The target is a HypC/HybG/HupF family hydrogenase formation chaperone from Thermodesulfobacteriaceae.

Target sequence: MCLAYPYQILEITGPFTAKATVDGVSKEIYISLIGEPLRPGDWVLVHVDFAIQKIDEKTALETLKAYYEIFSKQYI

Starting minibinder: SPEEEEEIKSLFDYLYRLAAKIAEENGDPIFASLIQKQLQEIEKAFAEGMPSKEILKELKRLIKVVKANQ

The predicted pose of the binder on its target:
């Protein structure tokens, strides 16, 4: 099972989709399964190009920090 | 048009089959479920009057996403 990873919404691109970014990587994702409106600046957890959960910015940054910490330990 | 509606039916059938394959063979039932839920959203939009050309565009976009992640 792939990790769900935080992305920040940049713009709504279609009836089902948005452009999202994290760490300089941008991609188009499906947002229609989120049960509430999304706006530029909102954060979501993404599994295989699908937003599965809206999260607040504090949670997103803490999640990213945790992933960065794991990755740095693997390179020691 | 009748040609567009025939293609729509064909692409829905294809995508539902791909979702079943992903659940069974790739061992990612979550991804398969997300594909199926998105197909249901596209079906709802079609029933609510989204033009056939826009439905085709959205089905082809979803196929690209699924193939990129197989």
């Amino acid at each position: 099972m792939c990790l769900a990873y935080p992305y920040q919404i940049l713009e709504i691109t279609g009836p089902f989709t948005a452009k999202a970014t994290v760490d300089g990587v941008s991609k188009e994702i499906y947002i229609s399964l989120i049960g509430e409106p999304l706006r530029p600046g909102d954060w979501v957890l993404v599994h295989v190009d699908f937003a599965i959960q809206k999260i607040d910015e504090k949670t997103a940054l803490e999640t990213l920090k945790a992933y960065y910490e794991i990755f740095s330990k693997q390179y020691i | 048009s009748p040609e567009e509606e025939e293609e729509i039916k064909s692409l829905f059938d294809y995508l539902y089959r791909l979702a079943a394959k992903i659940a069974e063979e790739n061992g990612d039932p979550i991804f398969a479920s997300l594909i199926q839920k998105q197909l249901q959203e596209i079906e709802k939009a079609f029933a609510e009057g989204m033009p056939s050309k826009e439905i085709l565009k959205e089905l082809k976009r979803l196929i690209k996403v699924v193939k990129a992640n197989q």

All structures and binding outcomes described here were computed, not measured.

## Variant 1: P2M

The binder's P2, at the start of helix 1, had no lasting contact with the target. P2M was predicted to be advantageous and became part of the parent sequence, the design on which further changes were built. Methionine made no lasting contact either, so the interface does not explain the gain.

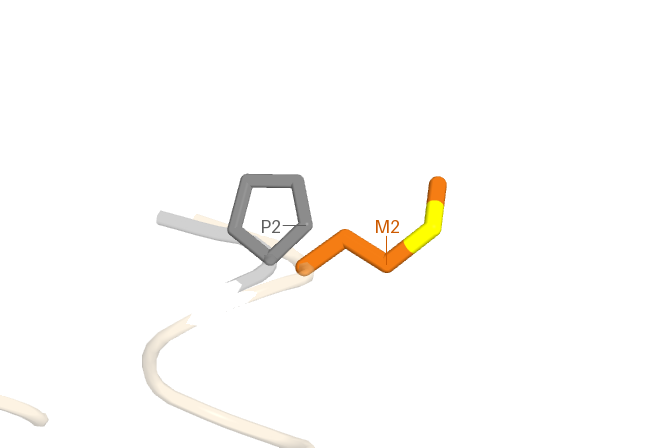
P2M has no target residue near enough to draw; close-ups show old side chains in gray, new ones in orange and any target residues in blue. Here and below, any dashes link polar atoms that lie close in one sampled model; the text follows the consensus of the predictions, so the two can differ.

## Variant 2: I42E+M50Y+R61Y

I42 in helix 2 and the loop residue M50 both rested on target F16, with M50 also reaching target P15. R61 in helix 3 formed a salt bridge with target E28. The combination was predicted to be severely damaging and was dropped. No reliable complex emerged, perhaps because it put charge against an aromatic ring while removing an ion pair.

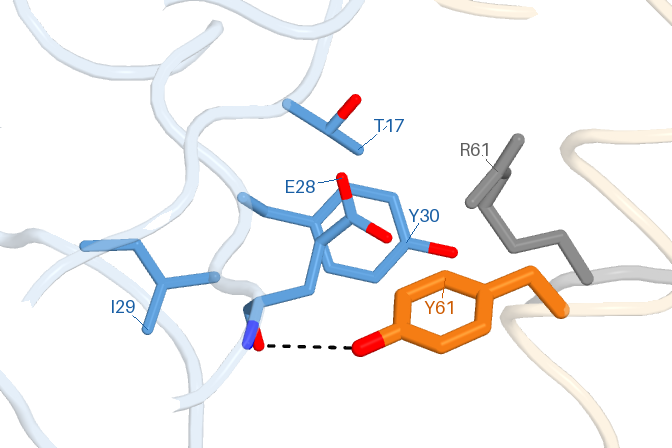
R61Y beside target T17, E28, I29 and Y30.

## Variant 3: E48N

E48 sat in helix 2 without engaging the target. E48N was predicted to be tolerated but neutral, leaving the parent sequence unchanged. Asparagine also found no partner, suggesting that this charge mattered little.

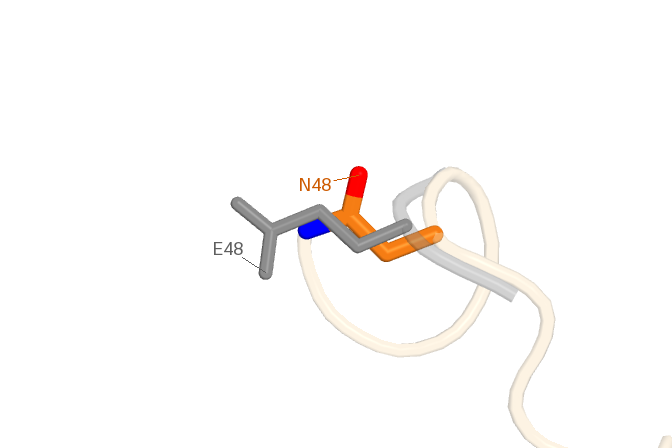
E48N, with no target residue close enough to show.

## Variant 4: P29Y+Q38V+V65R

In helix 2, P29 had no regular partner, while Q38 lay against target F16, Y30 and F50 and hydrogen-bonded to target S32. V65 in helix 3 touched target Y30. Predicted to be highly damaging, these changes were discarded.

The new tyrosine stayed unengaged. V38 met target Y30, L33 and F50 but lacked the hydrogen bond, while R65 gained salt bridges to target E28 and D49. Losing the glutamine may have outweighed these additions, though its effect was not isolated.

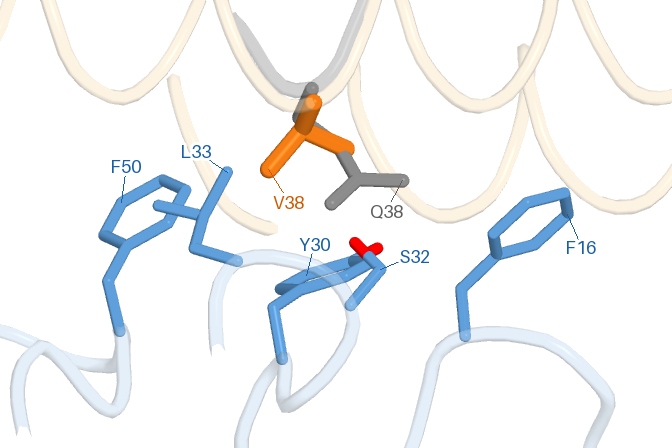
Q38V among target F16, Y30, S32, L33 and F50.

## Variant 5: I30F+K37R+R61K

I30 and K37 in helix 2 contacted target H47 and L33, respectively, and R61 paired with target E28. This variant was predicted to be advantageous, and all three changes entered the parent sequence.

F30 reached target M1 and I52 as well as H47, while R37 and K61 preserved their predecessors' contacts. Binder L34 also gained contact with target L33. The larger ring plausibly covered more nonpolar surface, but the credit belongs to the set.

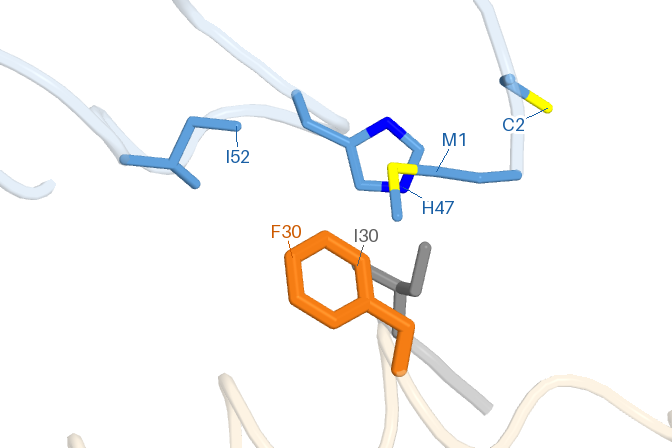
I30F near target M1, C2, H47 and I52.

## Variant 6: E41V+I42M+K44R

Along helix 2, E41 only grazed target F16, S32 and L33, I42 leaned on target F16, and K44 had no persistent partner. Together the changes were predicted to be advantageous and were carried forward.

V41 settled against target F16 and S32, M42 stayed on that same ring, and R44 remained free. Binder L34 and I35 picked up target H47 and F50, respectively, suggesting that the helix now sat more snugly.

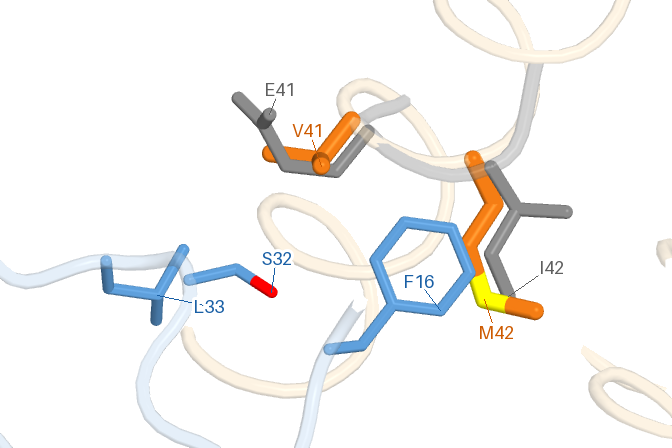
E41V+I42M alongside target F16, S32 and L33.

## Variant 7: R37K+M42I+K61R

These changes restored three starting residues. R37 had touched target L33, M42 had touched target F16, and K61 had combined a hydrogen bond to target T17 with its salt bridge. The reversal was predicted to be strongly damaging and was not kept.

K37 and I42 retained those partners. R61 still paired with target E28 but hydrogen-bonded to target Y30 instead of T17. Elsewhere, binder L34, I35 and E58 lost target H47, F50 and P15, respectively. Even conservative swaps may therefore have shifted how both helices sat.

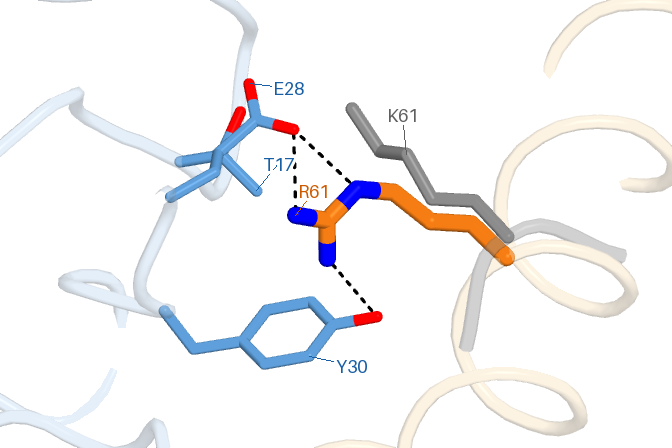
K61R with target T17, E28 and Y30.

## Variant 8: F30Y+I35Y+M50D

In the parent sequence, F30 covered target M1, H47 and I52, I35 met target F50, and M50 lay over target P15 and F16. Replacing them was predicted to be very damaging, so all three stayed.

The binder's Y30 no longer reached target M1, Y35 only brushed target F50, and D50 lost both of methionine's partners. Added polarity probably suited these largely nonpolar patches poorly.

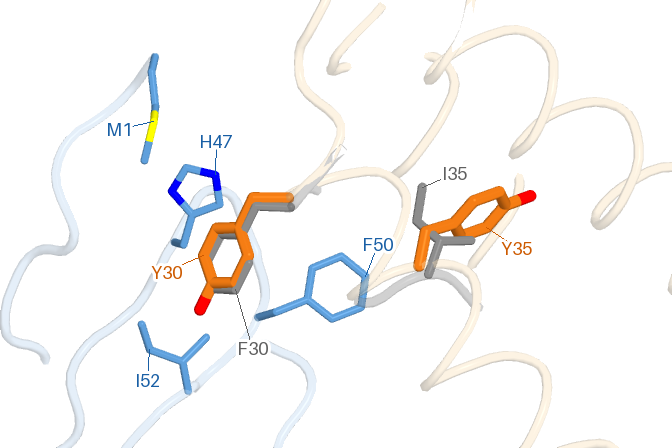
F30Y+I35Y near target M1, H47, F50 and I52.

## Variant 9: R37W+K61N+L62W

R37 rested on target L33, and K61 engaged target T17 and E28. L62 in helix 3 lay against target Y30, with a backbone hydrogen bond between them. The variant was predicted to be severely damaging and was set aside. It could not be placed on the target with confidence; two bulky tryptophans may have crowded the interface as the salt bridge disappeared.

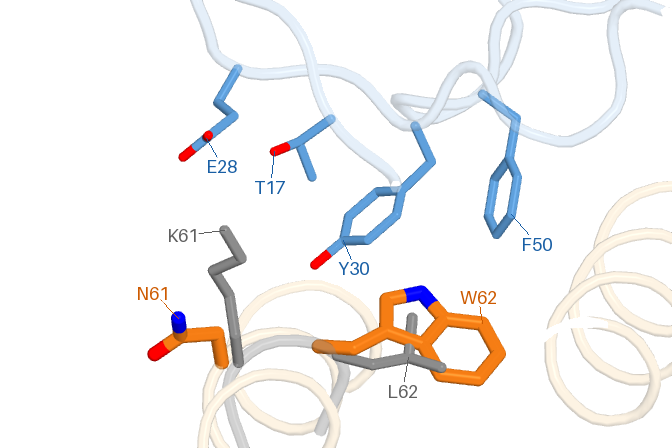
K61N+L62W beside target T17, E28, Y30 and F50.

## Variant 10: R44K

R44 in helix 2 had no lasting target contact. A return to lysine was predicted to be tolerated, with no real change, and the parent sequence kept arginine. K44 was equally unengaged, which suggests that the benefit in variant 6 came from E41V+I42M.

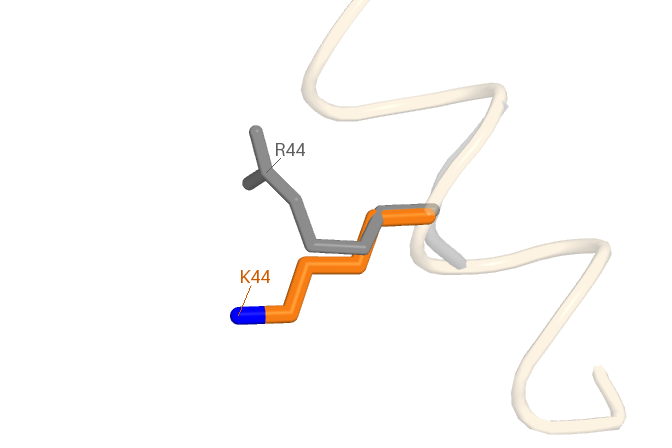
R44K, with no target residue within drawing range.

## Variant 11: F31M+Q38V+M50V

F31 in helix 2 sat against target V48 and F50. Q38 contacted target Y30 and F50 and hydrogen-bonded to S32, while M50 covered target P15 and F16. The changes were predicted to be highly damaging and went no further. No dependable binding geometry was found, possibly because smaller side chains weakened three contact points at once.

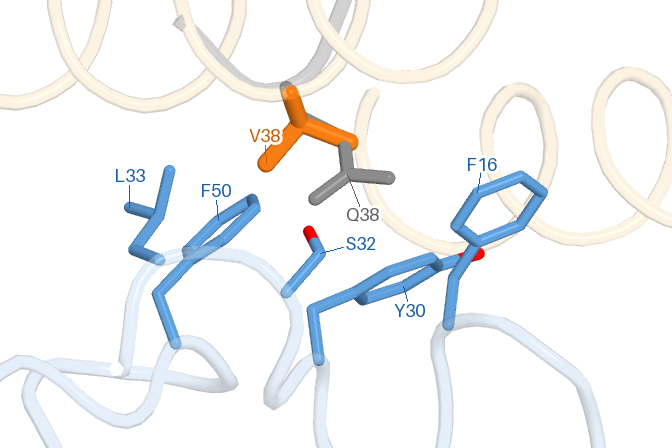
Q38V with target F16, Y30, S32, L33 and F50.

## Variant 12: F30W+M50I+K61M

F30 spanned target M1, H47 and I52, M50 touched target P15 and F16, and K61 held target T17 and E28. This set, predicted to be strongly damaging, was rejected.

W30 kept only target H47, and I50 disengaged. M61 lay against target E28 and Y30 without lysine's polar bonds. Although some contacts formed elsewhere, binder F31 lost target F50 and L34 lost target L33 and H47, suggesting that helix 2 had been partly unseated.

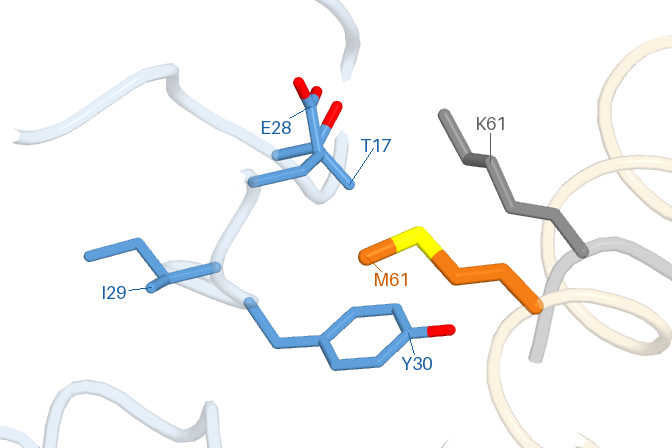
K61M near target T17, E28, I29 and Y30.

## Variant 13: R37H+Q38E+E54L

R37 contacted target L33, Q38 joined target Y30, S32 and F50, and E54 in helix 3 skimmed target P15. The trio was predicted to be very damaging, and the parent sequence stood. There was no trustworthy complex to inspect. Glutamate resembles glutamine in shape, but burying its charge beside two aromatic rings may have been costly.

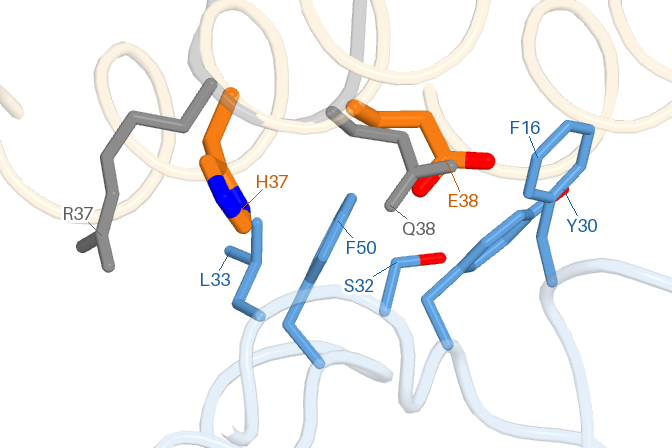
R37H+Q38E, laid onto the parent's pose, with target F16, Y30, S32, L33 and F50.

## Variant 14: D28S+A45E+E54V

The binder's loop residue D28 lightly touched target C2 and H47, A45 in helix 2 met target F16, and E54 grazed target P15. These changes were predicted to be tolerated, with no clear gain, and were not adopted.

S28 had no regular partner, E45 and V54 preserved the earlier contacts, and binder I55 settled onto target F16. The changed positions probably lay at the forgiving rim of the interface.

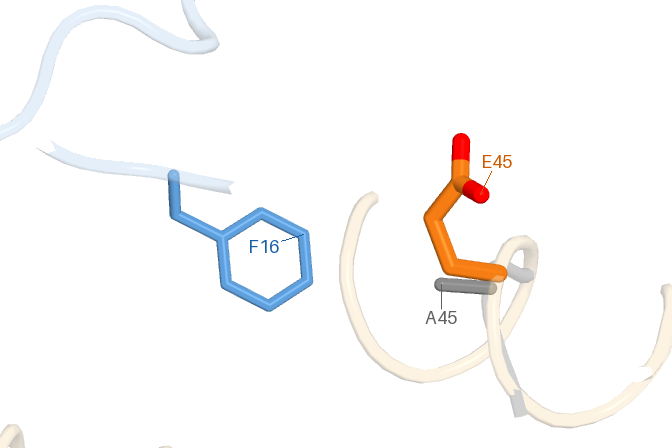
A45E next to target F16.

## Variant 15: F30M+V41E+L62F

F30 contacted target M1, H47 and I52, V41 touched target F16 and S32, and L62 engaged target Y30. Predicted to be tolerated but no better, this variant did not replace the parent sequence.

M30 retained only target H47, and E41 only target S32. F62 lost the backbone hydrogen bond but reached target F50 as well as Y30. Its ring may have offset the losses, or the lost contacts may have been dispensable.

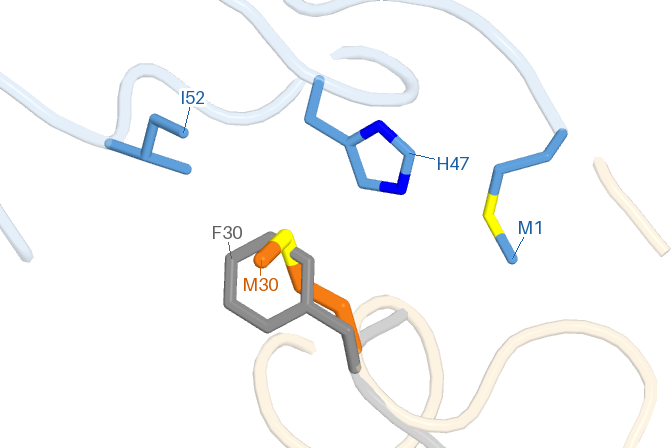
F30M beside target M1, H47 and I52.

## Variant 16: V41I+I55M+K57R

V41 rested on target F16 and S32. In helix 3, I55 just reached target F16 and K57 had no stable partner. The changes were predicted to be tolerated, making little difference, and were left out. I41 reproduced valine's contacts while M55 and R57 made no lasting ones, so the interface was probably little altered.

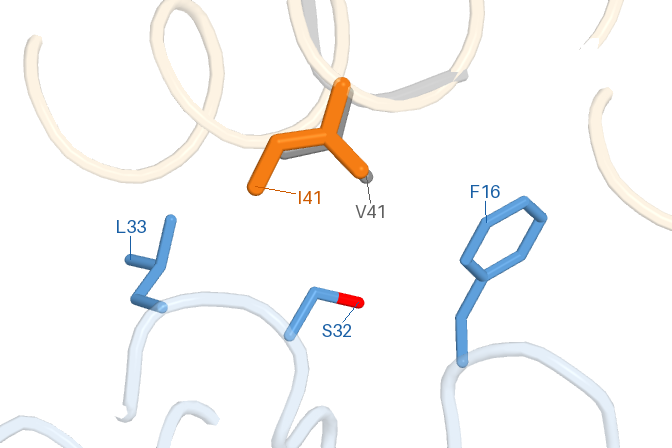
V41I with target F16, S32 and L33.

## The resulting design

The best design was variant 6, carrying P2M+I30F+K37R+E41V+I42M+K44R+R61K. Relative to the start, this set was predicted to be highly advantageous.

Final minibinder: SMEEEEEIKSLFDYLYRLAAKIAEENGDPFFASLIQRQLQVMERAFAEGMPSKEILKELKKLIKVVKANQ

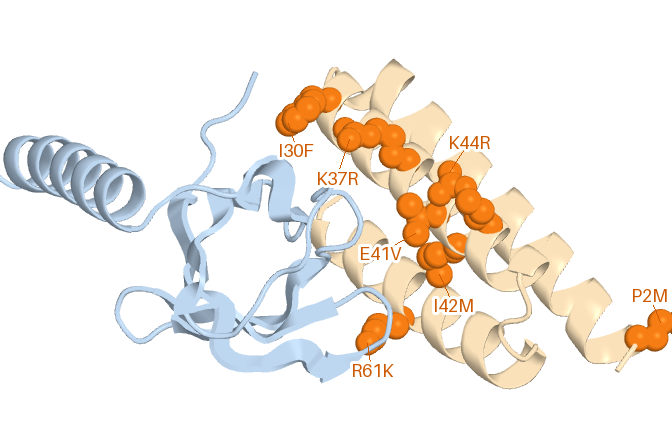
The final complex, with the target pale blue, the binder pale orange and side chains that differ from the start as orange spheres.

The predictions favored a largely hydrophobic face on binder helix 2. F30, F31, L34 and I35 covered the target patch around H47, V48, F50 and I52, while V41, M42 and the loop's M50 gathered around target F16. Binder R37 lay on target L33, and helix 3 set the nonpolar L62 and V65 against target Y30. The favored polar contacts were a neutral glutamine at binder position 38 for target S32 and a lysine at 61 for target T17 and E28. Binder N69, never varied, hydrogen-bonded to target D49.

Every variant that replaced binder Q38, M50 or K61 was predicted to be severely damaging, although each carried other changes too. Binder positions 28, 41, 44, 45, 48, 54, 55 and 57 accepted at least one alternative, and methionine at 30 was tolerated alongside phenylalanine at 62. Overall, the predictions favored keeping Q38, M50 and K61 with close nonpolar packing around them, and avoiding combinations that add charge or very bulky rings to the center of the interface.